Interviewer: The target is an MmcQ/YjbR family DNA-binding protein: MATTWADVDELAGRLPGAEARVAHEGSPAWHAGRHTFARLRWDDDGRELVQVWTGEMDTEPALADRRDTFVRIDTFRYRVTMWARLDRLDRSELAELLLESYDIRGGRRRRGTTGLDDLLR

The starting nanobody, numbered sequentially along its chain, is: QVQLVESGGGLVQAGGSLRLSCAASGRTSSIVASAWFRQAPGKEREFVAAVLRSGYIFYADSVKGRFTISRDNAKNTVFLQMNSLKPEDTAVYYCAAIDPSRGGDFSPDNFYWGQGTQVTVSS

A model of the two together, with the target as the first chain:
């Protein structure tokens, strides 16, 4: 089942201390404290993308060679983030991406025992 | 191209209500989001509310619970219902439409803009 930004809201809202924010330009985002961990974007065809933080390996050129997985990486310019097409993710994959990004952006110390199964309930 | 025409502005006393309309015409099929912004004298333009093509809606914190954005797809029209108005809401209100073929990020330089409608809230 394809996901949308509404699924990001539902899943991210289950993370401890996560807050929905809107930038001055109107872009919606989710924050762990003062750090953004998810942002809405679009590709040129109007498809919704989620920008998330990943490990440095996920933005390396070797990951860019995963053309069959281009929904997870659509630009090489960001060493620590990637853009994933929401319409190519299911909820489980989206939850994994959001949890990893949340942890990277400082949320890990807040989440206690909250994990992937808790997001997907 | 897309043209946006706002209407519904005016003078209202604090605590009152107004409903703004934004009619879109032209090549609207590529629009992924419609939004309202506002600009008070001497201030930068600021985000108010948006509705995505998917139906997802979000607001600036300063207007949550008081303003409601809605859309009539048959008429290509977006509305902003403004309740419990305060003098601080005084501004020119602008309708915006986001077309990712002009740029895939939230960059106001790439939005289509209306010419604005004045809202004045007196105390």
């Amino acid at each position: 089942m394809a996901t949308t930004w509404a699924d990001v809201d539902e899943l991210a809202g289950r993370l401890p201390g996560a807050e929905a924010r809107v930038a001055h330009e109107g872009s919606p985002a989710w924050h762990a404290g003062r750090h953004t961990f998810a942002r809405l974007r679009w590709d040129d065809d109007g498809r919704e993308l989620v920008q998330v933080w990943t490990g440095e390996m996920d933005t390396e050129p070797a990951l860019a060679d995963r053309r069959d997985t281009f929904v997870r990486i659509d630009t090489f310019r960001y060493r620590v983030t990637m853009w994933a097409r929401l319409d190519r993710l299911d909820r489980s994959e989206l939850a994994e991406l959001l949890l990893e990004s949340y942890d990277i952006r400082g949320g890990r110390r807040r989440r206690g025992t909250t994990g992937l199964d808790d997001l997907l309930r | 191209q897309v043209q946006l025409v706002e209407s519904g502005g005016g003078l209202v006393q604090a605590g009152g209500s107004l409903r703004l309309s934004c009619a879109a015409s032209g090549r609207t099929s590529s629009i992924v989001a419609s939004a309202w912004f506002r600009q008070a004298p001497g201030k930068e333009r600021e985000f108010v509310a948006a509705v995505l093509r998917s139906g997802y809606i979000f607001y600036a914190d300063s207007v949550k619970g008081r303003f409601t954005i809605s859309r009539d797809n048959a008429k290509n029209t977006v509305f902003l219902q403004m309740n419990s108005l305060k003098p601080e809401d005084t501004a020119v209100y602008y309708c915006a439409a986001i077309d990712p073929s002009r740029g895939g990020d939230f960059s106001p330089d790439n939005f289509y803009w209306g010419q604005g409608t004045q809202v004045t809230v007196s105390s």

Designer: All structures here are modelled, and the effects on binding are predicted from them rather than measured.

Interviewer: What does p.Pro108Tyr do in the binder's CDR3?

Designer: It is computed to be unfavorable, so the starting sequence remains the working design. Proline and tyrosine both rest against target Glu25, and the contacts don't explain the difference.

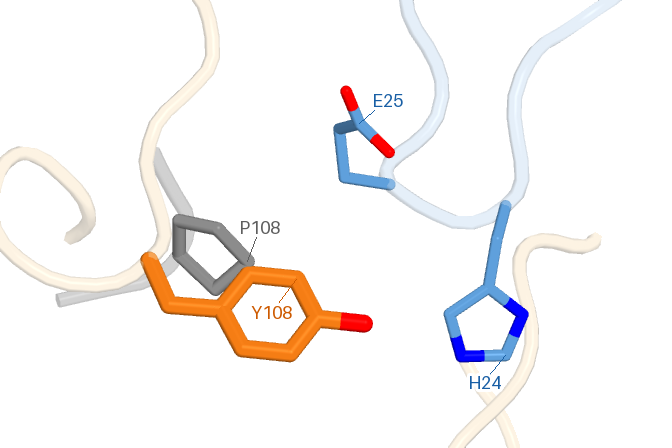
Binder p.Pro108Tyr beside target His24 and Glu25, with the old side chain gray, the new one orange and target residues blue. Each close-up shows one of several predicted models, with close polar atoms joined by dashes; the text goes by what most predictions agree on, which may be fewer bonds.

Interviewer: And p.Phe111Tyr, in the same loop?

Designer: That is expected to enhance affinity, and it enters the working design. Phenylalanine only grazes target Glu25, whereas tyrosine hydrogen-bonds to its backbone, so the added hydroxyl probably helps anchor the loop. Binder Phe106 also gains contact with target Leu40.

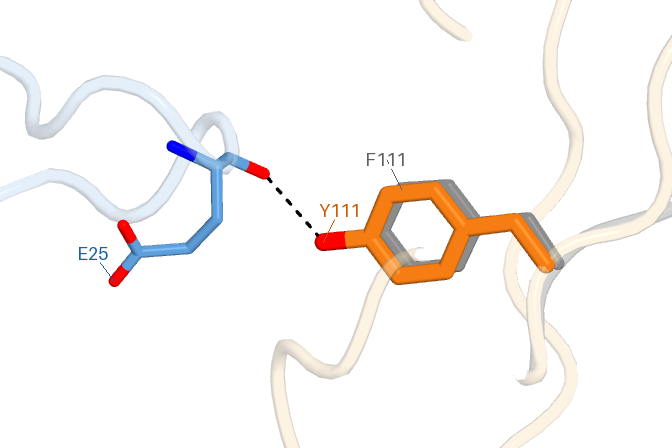
Binder p.Phe111Tyr beside target Glu25.

Interviewer: How does p.Val32Thr fare in CDR1?

Designer: It is expected to reduce affinity, so valine stays. Both side chains meet target Trp42 and Gly46. Their shapes are similar, which suggests that threonine's polar hydroxyl suits this patch less well than a methyl.

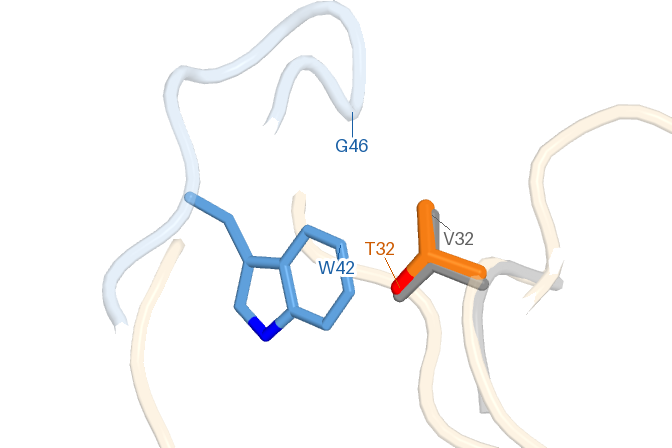
Binder p.Val32Thr with target Trp42 and Gly46.

Interviewer: What about p.Phe58Tyr in CDR2?

Designer: This substitution is computed to be favorable and is carried forward. The ring still lies against target Val22 and Pro28, and a hydrogen bond forms to the backbone of target Gly26. Tyrosine appears to add a polar anchor while preserving the nonpolar fit.

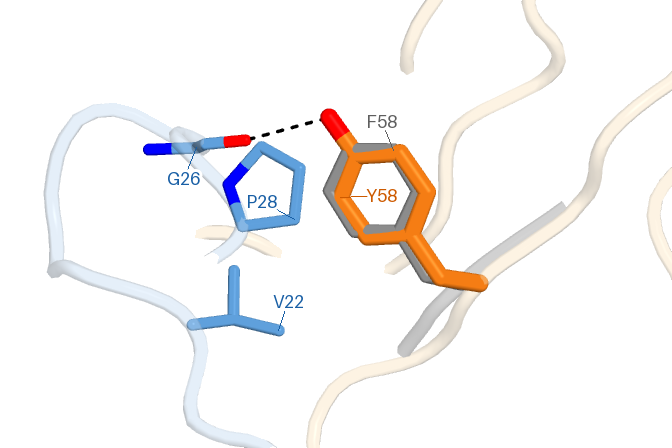
Binder p.Phe58Tyr with target Val22, Gly26 and Pro28.

Interviewer: What happens with p.Ser54Lys, also in CDR2?

Designer: Affinity is expected to be greatly reduced, so serine stays. Its hydrogen bond to target Glu48 becomes a salt bridge with lysine, but binder Tyr56 loses its hold on target Asp9. Binder Tyr58 switches its hydrogen bonding from target Gly26 to target Trp5 and Asp9. That rearrangement may cost more than the charge pair gains.

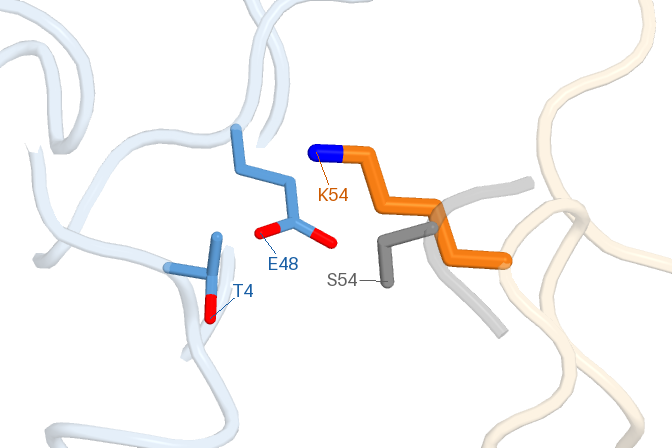
Binder p.Ser54Lys with target Thr4 and Glu48.

Interviewer: Back at binder position 58, what does p.Tyr58Asn do?

Designer: The mutant is computed to be strongly unfavorable and is dropped. Asparagine keeps the bond to target Gly26 and contact with target Val22, but loses target Pro28. Packing shifts elsewhere too, with binder Leu52 leaving target Leu40, for example. The hydrogen bond apparently cannot stand in for the ring.

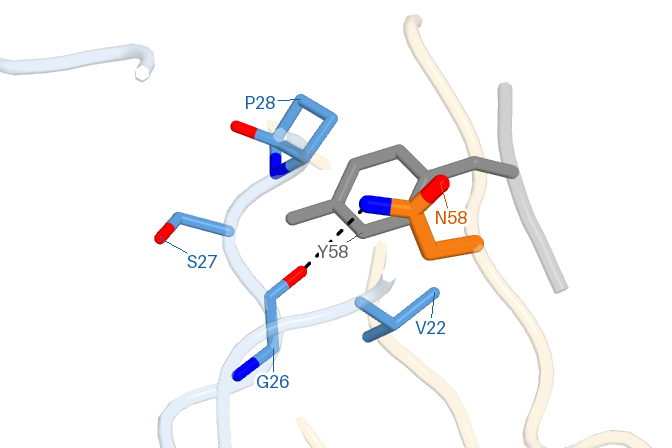
Binder p.Tyr58Asn with target Val22, Gly26, Ser27 and Pro28.

Interviewer: And nearby p.Tyr56Ile?

Designer: Reduced affinity is expected, so tyrosine remains. It touches Trp5, Ala6 and Asp9 on a target helix and hydrogen-bonds to that aspartate, while isoleucine reaches only the alanine. Binder Tyr58 again switches partners, and binder Ser54 loses its bond to target Glu48. A shorter, nonpolar side chain seems unable to span this site.

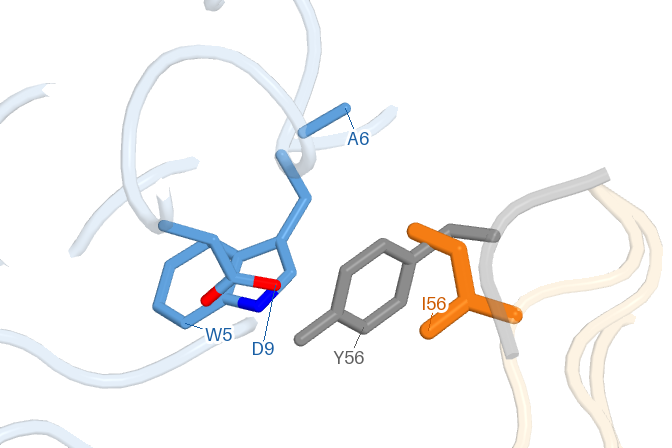
Binder p.Tyr56Ile with target Trp5, Ala6 and Asp9.

Interviewer: How does p.Tyr111Trp in CDR3 compare with the working design?

Designer: It is computed to be unfavorable and is set aside. Tryptophan merely brushes target Glu25, without the backbone hydrogen bond. Together with phenylalanine, this suggests that a well-placed hydroxyl matters more here than aromatic bulk.

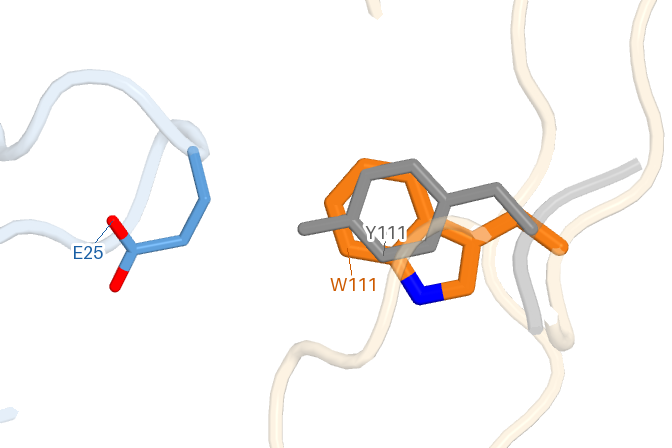
Binder p.Tyr111Trp beside target Glu25.

Interviewer: What comes of p.Ile98Leu, early in CDR3?

Designer: It is expected to enhance affinity and joins the working design. Both isomers contact target Trp42, while binder Ala33 loses its contact with that residue. Leucine's branching may fit the ring better, though the contacts alone don't explain the gain.

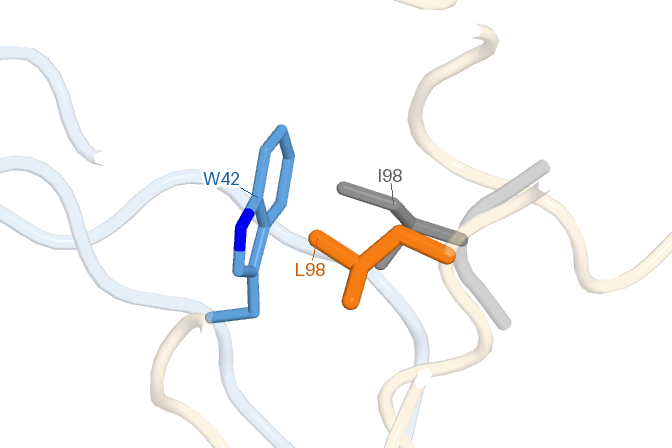
Binder p.Ile98Leu beside target Trp42.

Interviewer: Further along that loop, what about p.Gly104Gln?

Designer: The substitution is computed to be about neutral, so glycine stays. Glutamine preserves the backbone-to-backbone hydrogen bond with target Trp42, adds packing against target Trp42 and Asp43, and hydrogen-bonds to target Asp44. The cost of ordering a flexible side chain may cancel those gains.

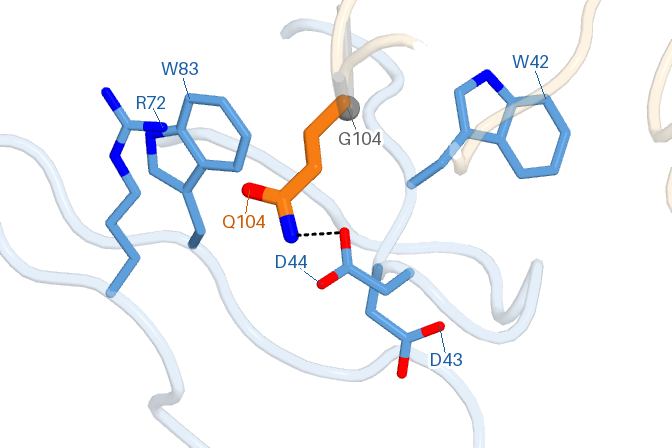
Binder p.Gly104Gln with target Trp42, Asp43, Asp44, Arg72 and Trp83.

Interviewer: And p.Arg53Trp in CDR2?

Designer: That mutant is expected to reduce affinity and is not kept. Arginine lightly touches target Asp45 and Gly46, whereas tryptophan finds no lasting contact. Losing a positive charge near this acidic target loop could be the reason.

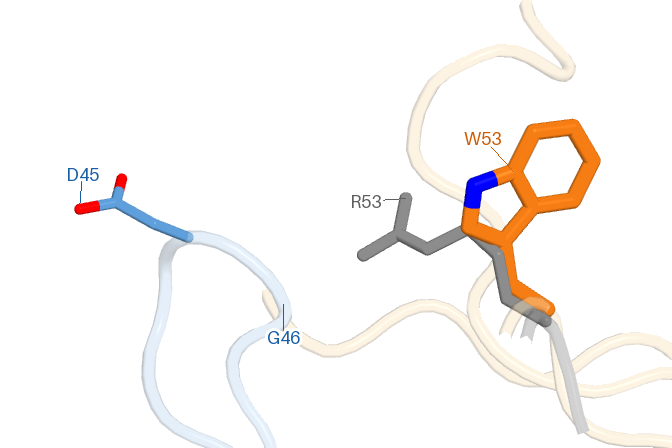
Binder p.Arg53Trp with target Asp45 and Gly46.

Interviewer: What does p.Tyr58Leu do in that same CDR?

Designer: Leucine is computed to be unfavorable, so tyrosine stays. Contact with target Pro28 survives, but contact with target Val22 and the bond to target Gly26 disappear. Binder Leu52 also leaves target Leu40. Hydrophobicity alone seems insufficient here.

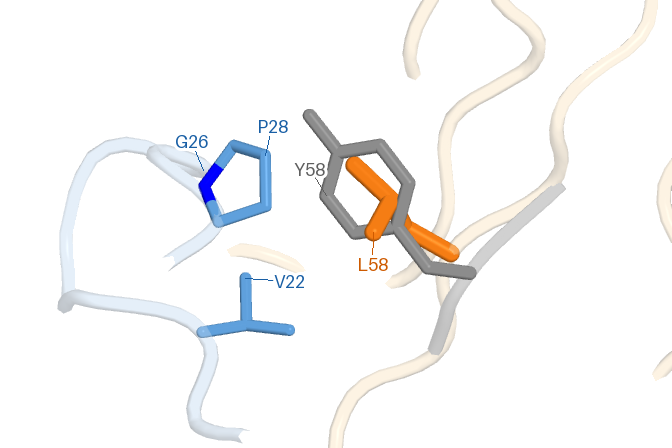
Binder p.Tyr58Leu with target Val22, Gly26 and Pro28.

Interviewer: How about p.Tyr56Leu, two positions earlier?

Designer: It is expected to reduce affinity, leaving the working design as it is. Leucine reaches target Trp5 and Ala6 but loses target Asp9. As with isoleucine, binder Tyr58 switches partners and binder Ser54 lets go of target Glu48. The bond from binder Tyr56 to the aspartate may help organize CDR2.

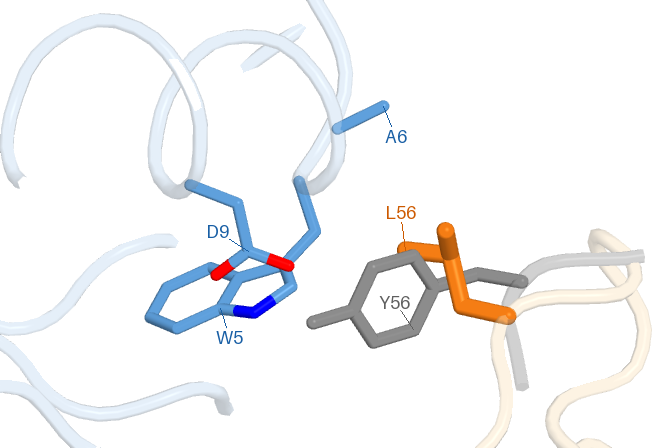
Binder p.Tyr56Leu with target Trp5, Ala6 and Asp9.

Interviewer: What is the effect of p.Leu98Trp in CDR3?

Designer: It is computed to be strongly unfavorable, so leucine remains. The new ring still meets target Trp42, but binder Gly104 loses its backbone bond to that residue, and binder Asp105 parts from target Arg41. The extra bulk probably pushes the loop off this target strand.

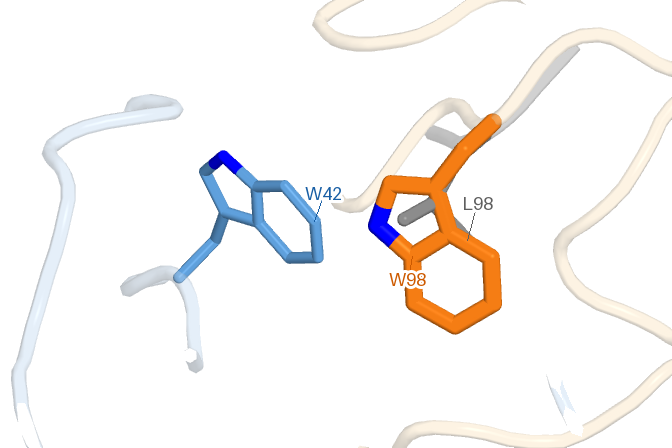
Binder p.Leu98Trp beside target Trp42.

Interviewer: And p.Ser101Arg, also in CDR3?

Designer: Affinity is expected to be essentially unchanged, and serine stays. It has no consistent partner, and arginine only skims target Asp44, perhaps too loosely for their opposite charges to matter.

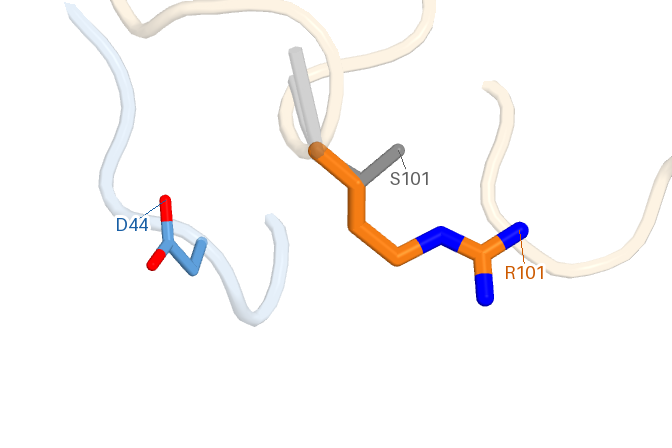
Binder p.Ser101Arg beside target Asp44.

Interviewer: Which design comes out best overall?

Designer: The one carrying p.Phe58Tyr + p.Ile98Leu + p.Phe111Tyr. Together these are expected to enhance affinity greatly over the start, and the interface is predicted with confidence. Its sequence is: QVQLVESGGGLVQAGGSLRLSCAASGRTSSIVASAWFRQAPGKEREFVAAVLRSGYIYYADSVKGRFTISRDNAKNTVFLQMNSLKPEDTAVYYCAALDPSRGGDFSPDNYYWGQGTQVTVSS

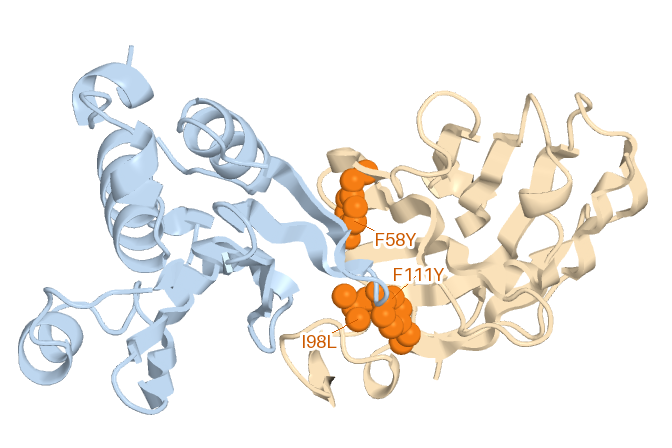
The final complex, with the target pale blue, the binder pale orange and the side chains that differ from the start as orange spheres.

Interviewer: What does this target want from a binder?

Designer: The predictions favor nonpolar packing around target Trp42, supplied by binder Val32, Leu52, Leu98, Pro100 and Phe106, along with the backbone bond from binder Gly104. Binder Phe106 also covers target residues 25 to 28, with framework Phe37 and Phe47 meeting the same region.

They favor tyrosine at binder positions 56, 58 and 111, hydrogen-bonding respectively to target Asp9 and the backbones of target Gly26 and Glu25. They also prefer arginine over tryptophan at binder position 53, serine over lysine at 54, and proline over tyrosine at 108. They argue against trading the CDR2 tyrosines for smaller side chains, adding polarity at binder position 32, crowding position 98, or gaining a salt bridge at the expense of existing hydrogen bonds.